Mutating a nanobody against Nematocida MAD1

The target was MAD1, a spindle assembly checkpoint component from Nematocida, and the sequence used may represent a single domain. The site combined its C-terminal tail and the adjoining helix with a loop bearing aromatic and acidic residues.

Target sequence: MDRREIDELNKKMSSTIDLVGNIFGYEVKLIGNNRLAIRSLYAFDEDDVFIITVTKNGMQLDMNDYLKKFEKERKLYLDGAKSLGAFLSAVTLSLFEKNTFQ

Starting nanobody sequence: QVQLQESGGGLVQAGGSLRLSCAASGTTFSRYPFGWYRQAPGKERELVASINGQGRANYADSVKGRFTISRDNAKNTVYLQMNSLKPEDTAVYYCAVKVPSSLRGDEYDIYWGQGTQVTVSS

Modelled complex:
């Protein structure tokens, strides 16, 4: 593939990642070598991100200050159910419900 | 500290217009939800309009089509444009903001302004 074809594929891949993230209510950004910053669309601050480190052994959520603020959800969905998907869904639903006045 | 200051209230004839402003200070509020409430004498405070952290607005049925909430993040200010005013819109209008709690990622404190009087004469 020439340079133009590679650039076009990268743009299409980036757009697809953005669409999928928006469908599930998260923005996804690659940071550094093997880390993803993921942020709920309903998060209050730009720095309210979860960090995933990807290794040959799988994915790990880094215990950052933001993740510490979701102890109930961590115990239920990460420790108990062992489901990253359930955890992220629970966080987004809670943030969505509180992201307005009713 | 977080502070909200309403302005733009006053006396207006029925059918007229007013624009309320809510100036926020203390930090940047670009993603924080705001609401406009009103309270008439002898009545409970009611939500009139809200704008979420993503810019989506919602309105009480009694004001739909007449009132518009908007925000200017560069000025940390939220507005309520009130058109086709009626005597039943007479109330003290309050601005409110949700500010993230330090304890949980999905909790917040609510801060209120002092209120601005709107009086609509017939």
């Amino acid at each position: 593939m020439d340079r133009r074809e590679i650039d076009e594929l990268n743009k299409k891949m980036s757009s697809t990642i953005d669409l999928v993230g928006n469908i599930f209510g998260y923005e996804v950004k690659l940071i550094g070598n093997n880390r993803l910053a993921i942020r709920s669309l309903y998060a209050f601050d730009e720095d309210d991100v979860f960090i995933i480190t990807v290794t040959k052994n799988g994915m790990q959520l880094d215990m950052n200050d933001y993740l510490k603020k979701f102890e109930k959800e961590r115990k239920l969905y990460l420790d108990g159910a062992k489901s990253l998907g359930a955890f992220l869904s629970a966080v987004t639903l809670s943030l969505f419900e509180k992201n307005t006045f009713q | 500290q977080v502070q909200l200051q309403e302005s733009g209230g006053g006396l207006v004839q029925a059918g007229g217009s007013l624009r309320l402003s809510c100036a926020a200070s203390g930090t940047t509020f670009s993603r924080y939800p705001f609401g406009w409430y009103r309270q008439a004498p002898g009545k409970e405070r009611e939500l009139v309009a809200s704008i979420n952290g993503q810019g989506r607005a919602n309105y009480a049925d009694s004001v739909k089509g007449r009132f518009t909430i908007s925000r200017d993040n560069a000025k940390n200010t939220v507005y309520l444009q009130m058109n086709s005013l009626k005597p039943e819109d007479t109330a003290v209008y309050y601005c409110a903001v949700k500010v993230p709690s330090s304890l949980r990622g999905d909790e917040y404190d609510i801060y209120w302004g002092q209120g601005t009087q709107v009086t609509v004469s017939s």

Residues were numbered sequentially along each chain, without an antibody numbering scheme, and all mutations were in the binder. The structures were predicted, and every effect on binding was a computational judgment of the interface, never a measurement. Each variant was compared with its parent, the best design at that point.

The first variant had alanine in place of Ser50, valine in place of Asp106 and phenylalanine in place of Tyr108. Relative to the parent, it was predicted to be a poorer binder of MAD1. Ser50 in CDR2 had hydrogen-bonded to target Thr100. In CDR3, Asp106 had formed a hydrogen bond with target Ser94 and a salt bridge with target Lys98, while Tyr108 lay against target Phe44 and Lys98. Each mutation removed a polar group, which may have mattered, but the variant could not be placed reliably and no single cause stood out.

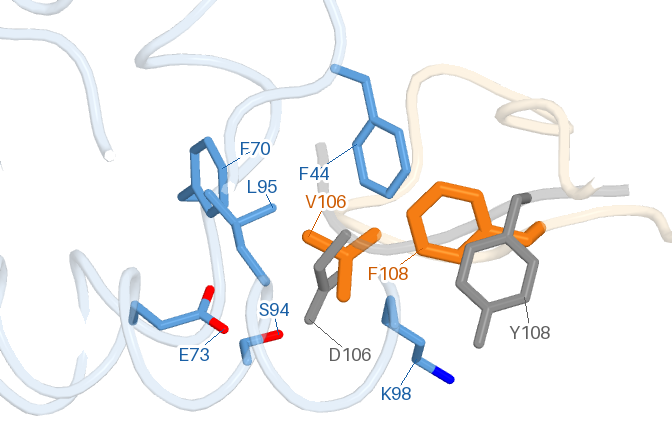
Valine in place of Asp106 and phenylalanine in place of Tyr108, with old side chains in gray, new ones in orange and target residues, including Phe44, Ser94 and Lys98, in blue. The close-ups each come from a single predicted structure, whose polar contacts are dashed; the description keeps to bonds found in a majority of the models.

Due to arginine in place of the binder's Lys98, the modelled interaction was severely undermined. This CDR3 lysine had hydrogen-bonded to the backbone of target Lys98 and Thr100 while resting on target Phe101. Arginine kept the positive charge, so charge alone seemed insufficient. Its broader tip may have fitted the backbone poorly, although there was no trustworthy pose to confirm this.

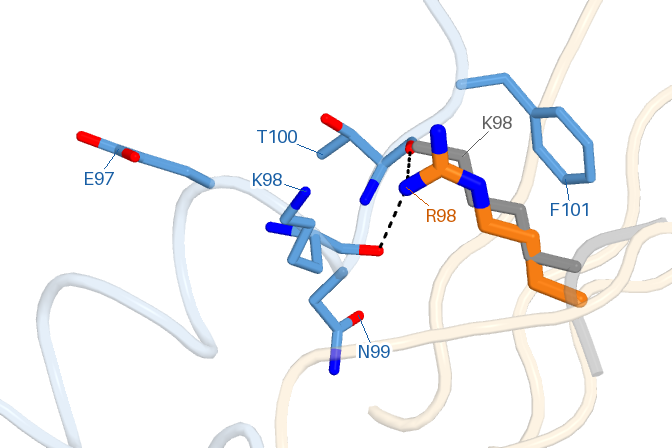
Arginine in place of binder Lys98, with target residues Glu97 through Phe101.

Glutamate in place of Arg104, applied to the same parent, yielded a much looser predicted binder with no well-defined pose. Arg104 in CDR3 had formed a salt bridge with target Glu73. Reversing the charge probably exchanged that attraction for repulsion.

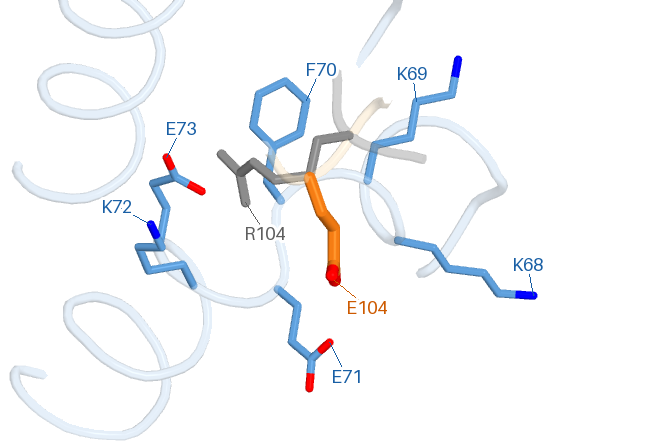
Glutamate in place of Arg104, with target residues Lys68 through Glu73.

Once the sequence had tryptophan in place of Arg104 and tyrosine in place of Gly105, expected affinity was far lower. Tryptophan could not reproduce the salt bridge to target Glu73, and Gly105 had made a backbone-to-backbone hydrogen bond with target Lys69. Adjacent bulky rings may also have distorted CDR3, but the variant's placement was too uncertain to tell.

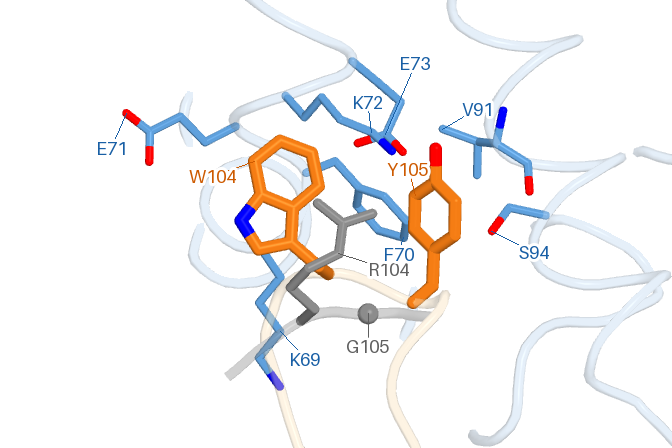
Tryptophan in place of Arg104 and tyrosine in place of Gly105, overlaid on the parent's pose near target Lys69, Phe70 and Glu73.

Tyrosine in place of Arg31 and isoleucine in place of Pro33 made the nanobody a far poorer predicted binder than its parent. In CDR1, Arg31 had leaned on target Phe44 and Asp45, close to the like charge of target Arg39. Pro33 had nestled among target Phe44, Asn99, Thr100 and Phe101. No dependable complex emerged. Any relief of charge repulsion was apparently outweighed, perhaps by losing the compact proline that bridged the target's loop and tail.

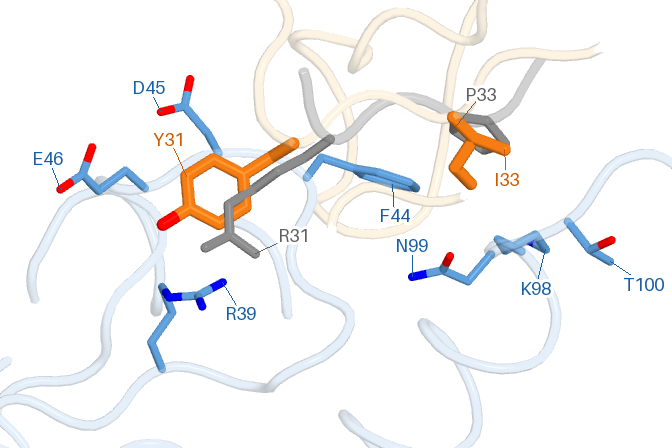
Tyrosine in place of Arg31 and isoleucine in place of Pro33, with target Arg39, Phe44, Asp45 and Asn99.

With arginine in place of Gln54 and leucine in place of Pro100, the computed interaction was weakened. Gln54 in CDR2 had hydrogen-bonded to the backbone of target Leu41, and Pro100 in CDR3 had sat against target Phe44. A longer side chain might have disturbed that bond, or removing proline might have loosened the loop. The uncertain pose left both possibilities open.

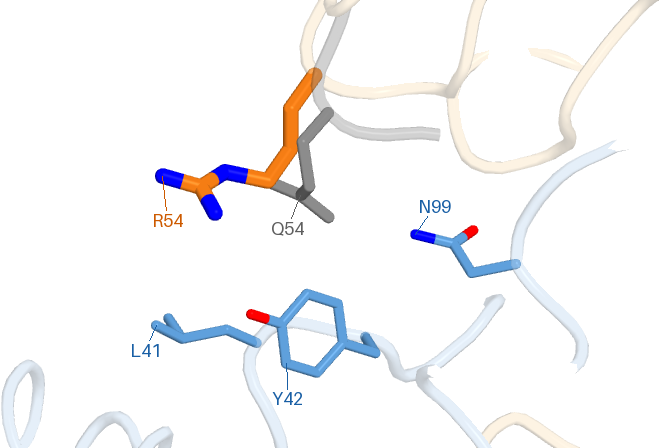
Arginine in place of Gln54, overlaid on the parent's pose near target Leu41, Tyr42 and Asn99.

Aspartate in place of Arg104 yielded a looser binder in the prediction. Like glutamate, it put an acid where arginine had paired with target Glu73, consistent with a preference for positive charge here. Without a reliable structure, the contacts could not explain why the shorter acid cost less.

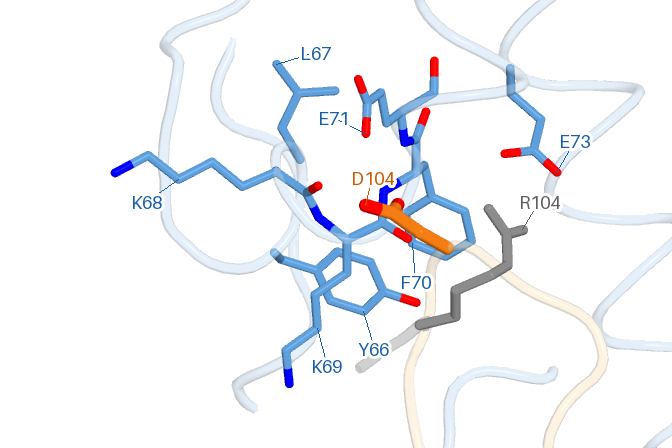
Aspartate in place of Arg104, overlaid on the parent's pose near target Lys69, Glu71 and Glu73.

Once tyrosine stood in place of Gln54, arginine in place of Lys98 and arginine in place of Tyr108, predicted affinity was much lower. The original residues had engaged the target's Leu41 backbone, its tail, and its Phe44 and Lys98, respectively. Their replacements could not be located with confidence. Arginine at binder position 98 had already been costly alone and could have accounted for the result, so little was learned about the other two mutations.

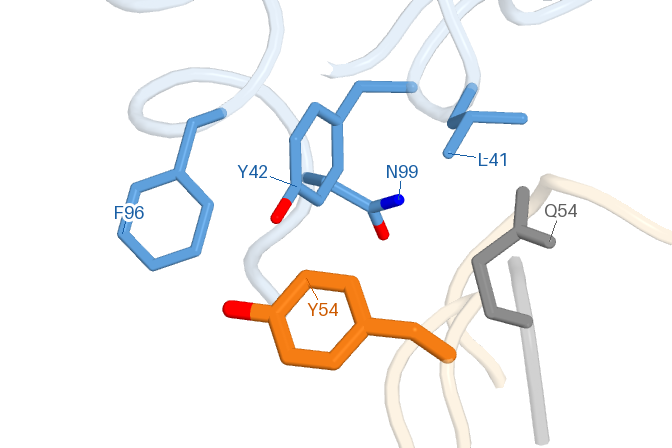
Tyrosine in place of Gln54, with target Leu41, Tyr42, Phe96 and Asn99.

Compared with the parent, threonine in place of Ser50 and alanine in place of Val97 gave a far poorer computed binder. Ser50 had bonded to target Thr100, whereas Val97 had only grazed target Phe101. Threonine retained a hydroxyl, but its extra methyl may have crowded the tail, or the smaller alanine may have weakened support for CDR3. No settled pose was available to distinguish these ideas.

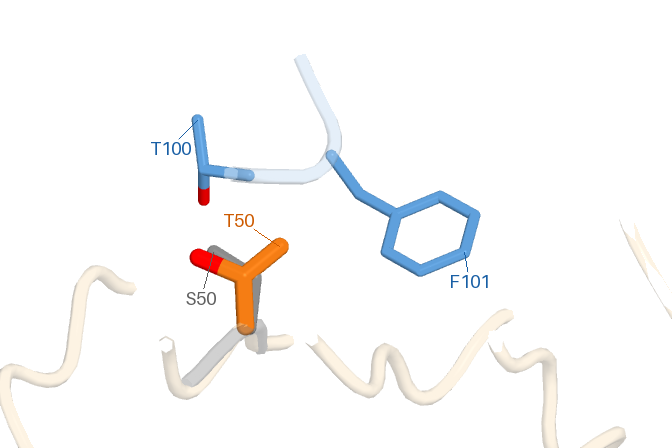
Threonine in place of Ser50, overlaid on the parent's pose beside target Thr100 and Phe101.

Due to asparagine in place of Lys98 and phenylalanine in place of Arg104, the predicted interaction was badly undermined. The binder gave up the long lysine that reached the target's tail backbone and the arginine that paired with target Glu73. Either loss could have contributed, and the binding geometry was unresolved. The starting design remained the parent.

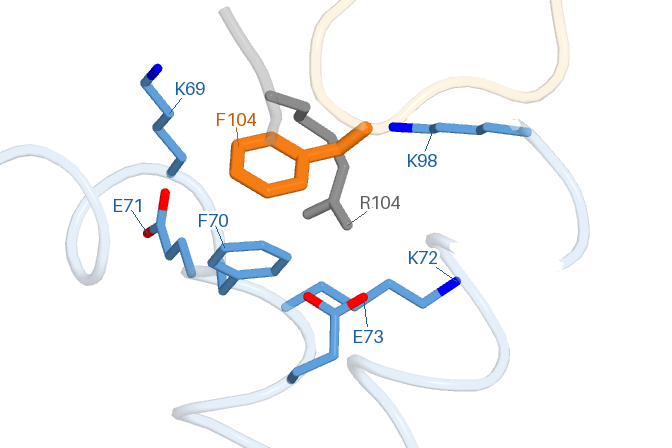
Phenylalanine in place of Arg104, with target Lys69, Phe70 and Glu73.

Asparagine in place of Thr28, alanine in place of Gly35 and valine in place of Tyr108 together yielded a tighter predicted binder. Gly35 in CDR1 had scarcely reached target Phe101, whereas alanine's methyl group packed against the ring. Val108 preserved the contacts with target Phe44 and Lys98, and position 28 had no consistent contact before or after. Elsewhere, Pro33 lost its packing with target Thr100, Asn52 its packing with target Asn99, and Gly105 its bond to target Lys69. Better filling around Phe101 was a plausible reason for the gain, though alanine was not tested alone. All three mutations were carried forward.

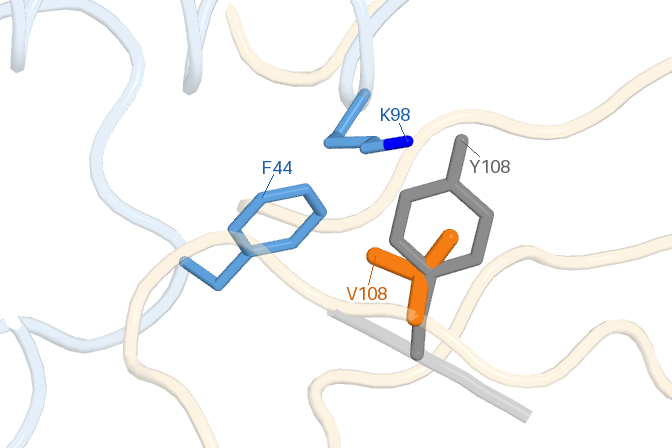
Valine in place of Tyr108, with target Phe44 and Lys98.

Once this new parent received glutamate in place of Tyr32 and glutamate in place of Leu103, expected affinity was lower. Tyr32 in CDR1 had rested against target Phe44, which Glu32 only brushed. Position 103 made no persistent contact in either form. Trading aromatic packing for a charged group was the likeliest explanation, although an indirect effect through CDR3 remained possible.

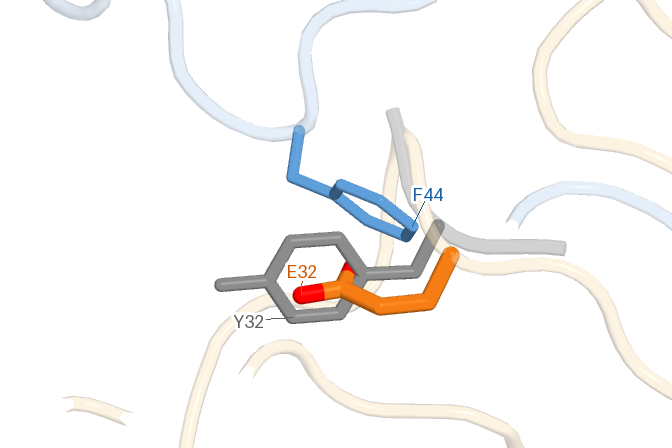
Glutamate in place of Tyr32, with target Phe44.

Relative to the parent, glycine in place of Ala35, aspartate in place of Asn52 and serine in place of Gly53 made a poorer predicted binder. In CDR2, Asp52 packed more closely with target Asn99, and Ser53 added a side-chain hydrogen bond to that residue. Gly35, however, gave up most of the contact with target Phe101. That lost packing, or the new charge at position 52, may have outweighed the added contacts. The variant was dropped.

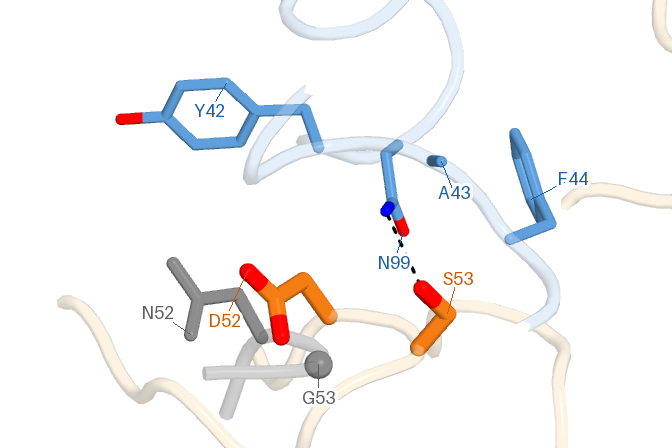
Serine in place of Gly53 and aspartate in place of Asn52, with target Tyr42, Ala43, Phe44 and Asn99.

Due to serine in place of Gly105 and glycine in place of Asp106, the modelled interaction was reinforced. In this parent, Asp106 only skimmed target Lys98, without the salt bridge seen in the starting design. Gly106 made a backbone hydrogen bond to that lysine, while position 105 stayed in marginal contact with target Lys69. Binder Arg31 also gained a backbone hydrogen bond to target Asn99. Glycine may have let CDR3 settle while removing an underused charge, but its effect was not separated from the serine's. Both mutations were kept.

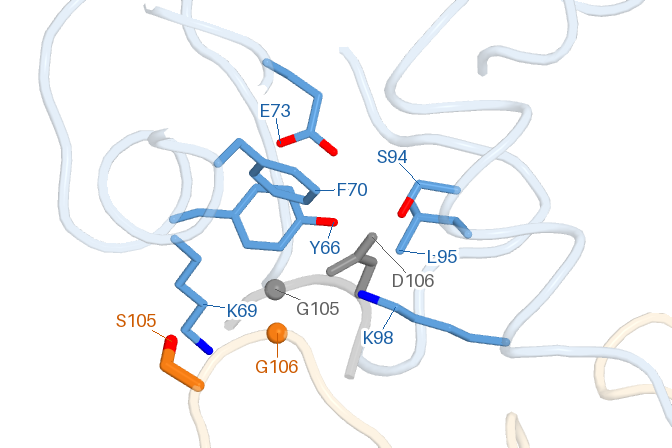
Glycine in place of Asp106 and serine in place of Gly105, with target Lys69, Glu73, Ser94 and Lys98.

Serine in place of Gly53, applied alone to the updated parent, yielded a tighter computed binder. The backbone hydrogen bond to target Asn99 remained, and the hydroxyl added its own, a good match for an amide side chain. Elsewhere, Asn28 bonded to target Asp45, Arg31 bonded to the backbone of target Ala43, and Ser50 packed against target Phe101. Arg31 lost its bond to target Asn99, and Ala96 its packing with target Phe101. The serine was retained. Its benefit suggested that the accompanying mutations had caused the earlier loss with Ser53, although the parents differed.

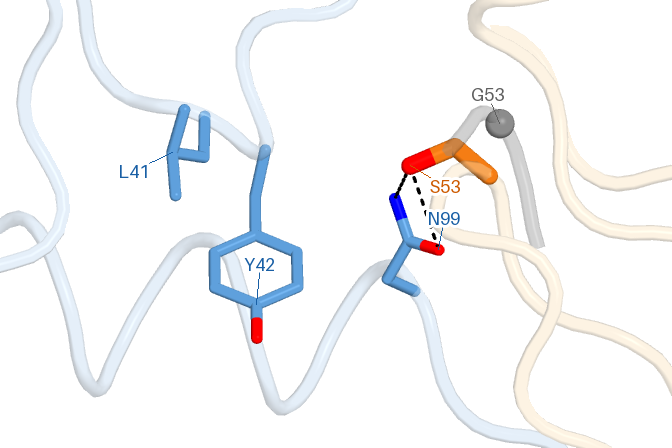
Serine in place of Gly53, with target Leu41, Tyr42 and Asn99.

Once the sequence held arginine in place of Asn28, leucine in place of Asn52 and tryptophan in place of Lys98, predicted affinity was far lower. Asn28 had bonded to target Asp45, and Asn52 had lightly touched target Tyr42, Phe96 and Asn99. Binder Lys98 had bonded to the backbone of target Thr100 while lying against Phe101. No credible pose resulted. Replacing the slender lysine with a bulky ring was a likely cause, given the earlier results there, but the other mutations could have contributed.

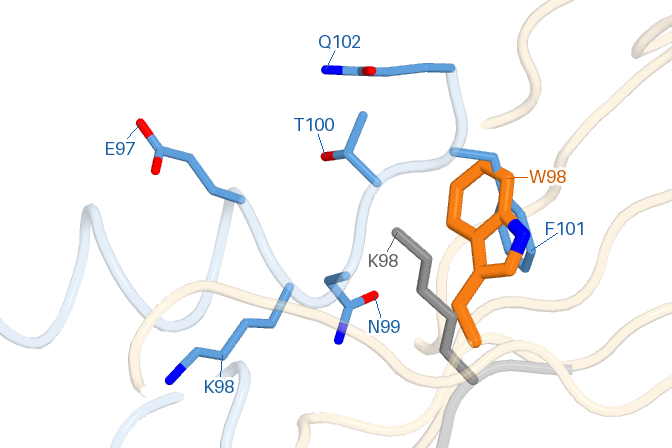
Tryptophan in place of binder Lys98, overlaid on the parent's pose beside target residues Glu97 through Gln102.

The best design overall differed from the start by Asn28, Ala35, Ser53, Ser105, Gly106 and Val108. It was predicted to bind far better than the starting nanobody, with moderate confidence in its interface.

Final sequence: QVQLQESGGGLVQAGGSLRLSCAASGTNFSRYPFAWYRQAPGKERELVASINSQGRANYADSVKGRFTISRDNAKNTVYLQMNSLKPEDTAVYYCAVKVPSSLRSGEVDIYWGQGTQVTVSS

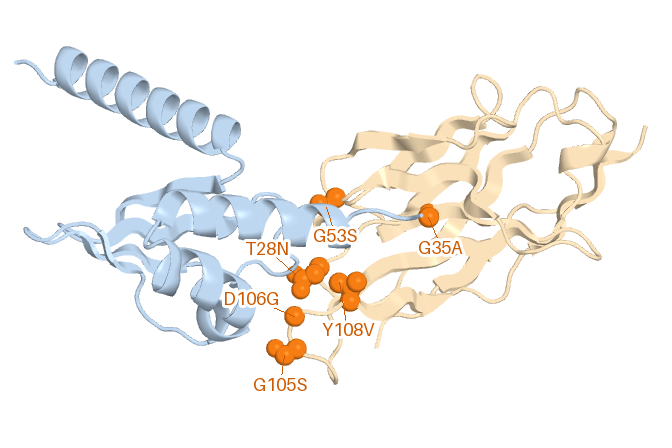
The whole final complex, with MAD1 in pale blue, the nanobody in pale orange and side chains that differ from the start as orange spheres.

The predictions favored a binder built around target Phe44 and Phe101. Target Phe101 was surrounded by binder Pro33, Ala35, Ser50 and Lys98 and by framework residues Tyr37 and Leu47, with alanine apparently preferred to glycine at position 35. Target Phe44 was covered by binder Arg31, Tyr32, Pro33, Pro100 and Val108, suggesting a need for aromatic and aliphatic surfaces there. Around this core, the favored design used lysine at 98 and glutamine at 54 to reach the target's backbone, serine at 53 for target Asn99, asparagine at 28 for target Asp45, and a flexible glycine at 106 for target Lys98.

The predictions argued most clearly against replacing binder Lys98, even with arginine, and against an acid at position 104, although the salt bridge there was absent from the final interface. Combinations that replaced Ser50, the interface prolines or the ring of Tyr32 were also disfavored, with less certainty about each mutation's share.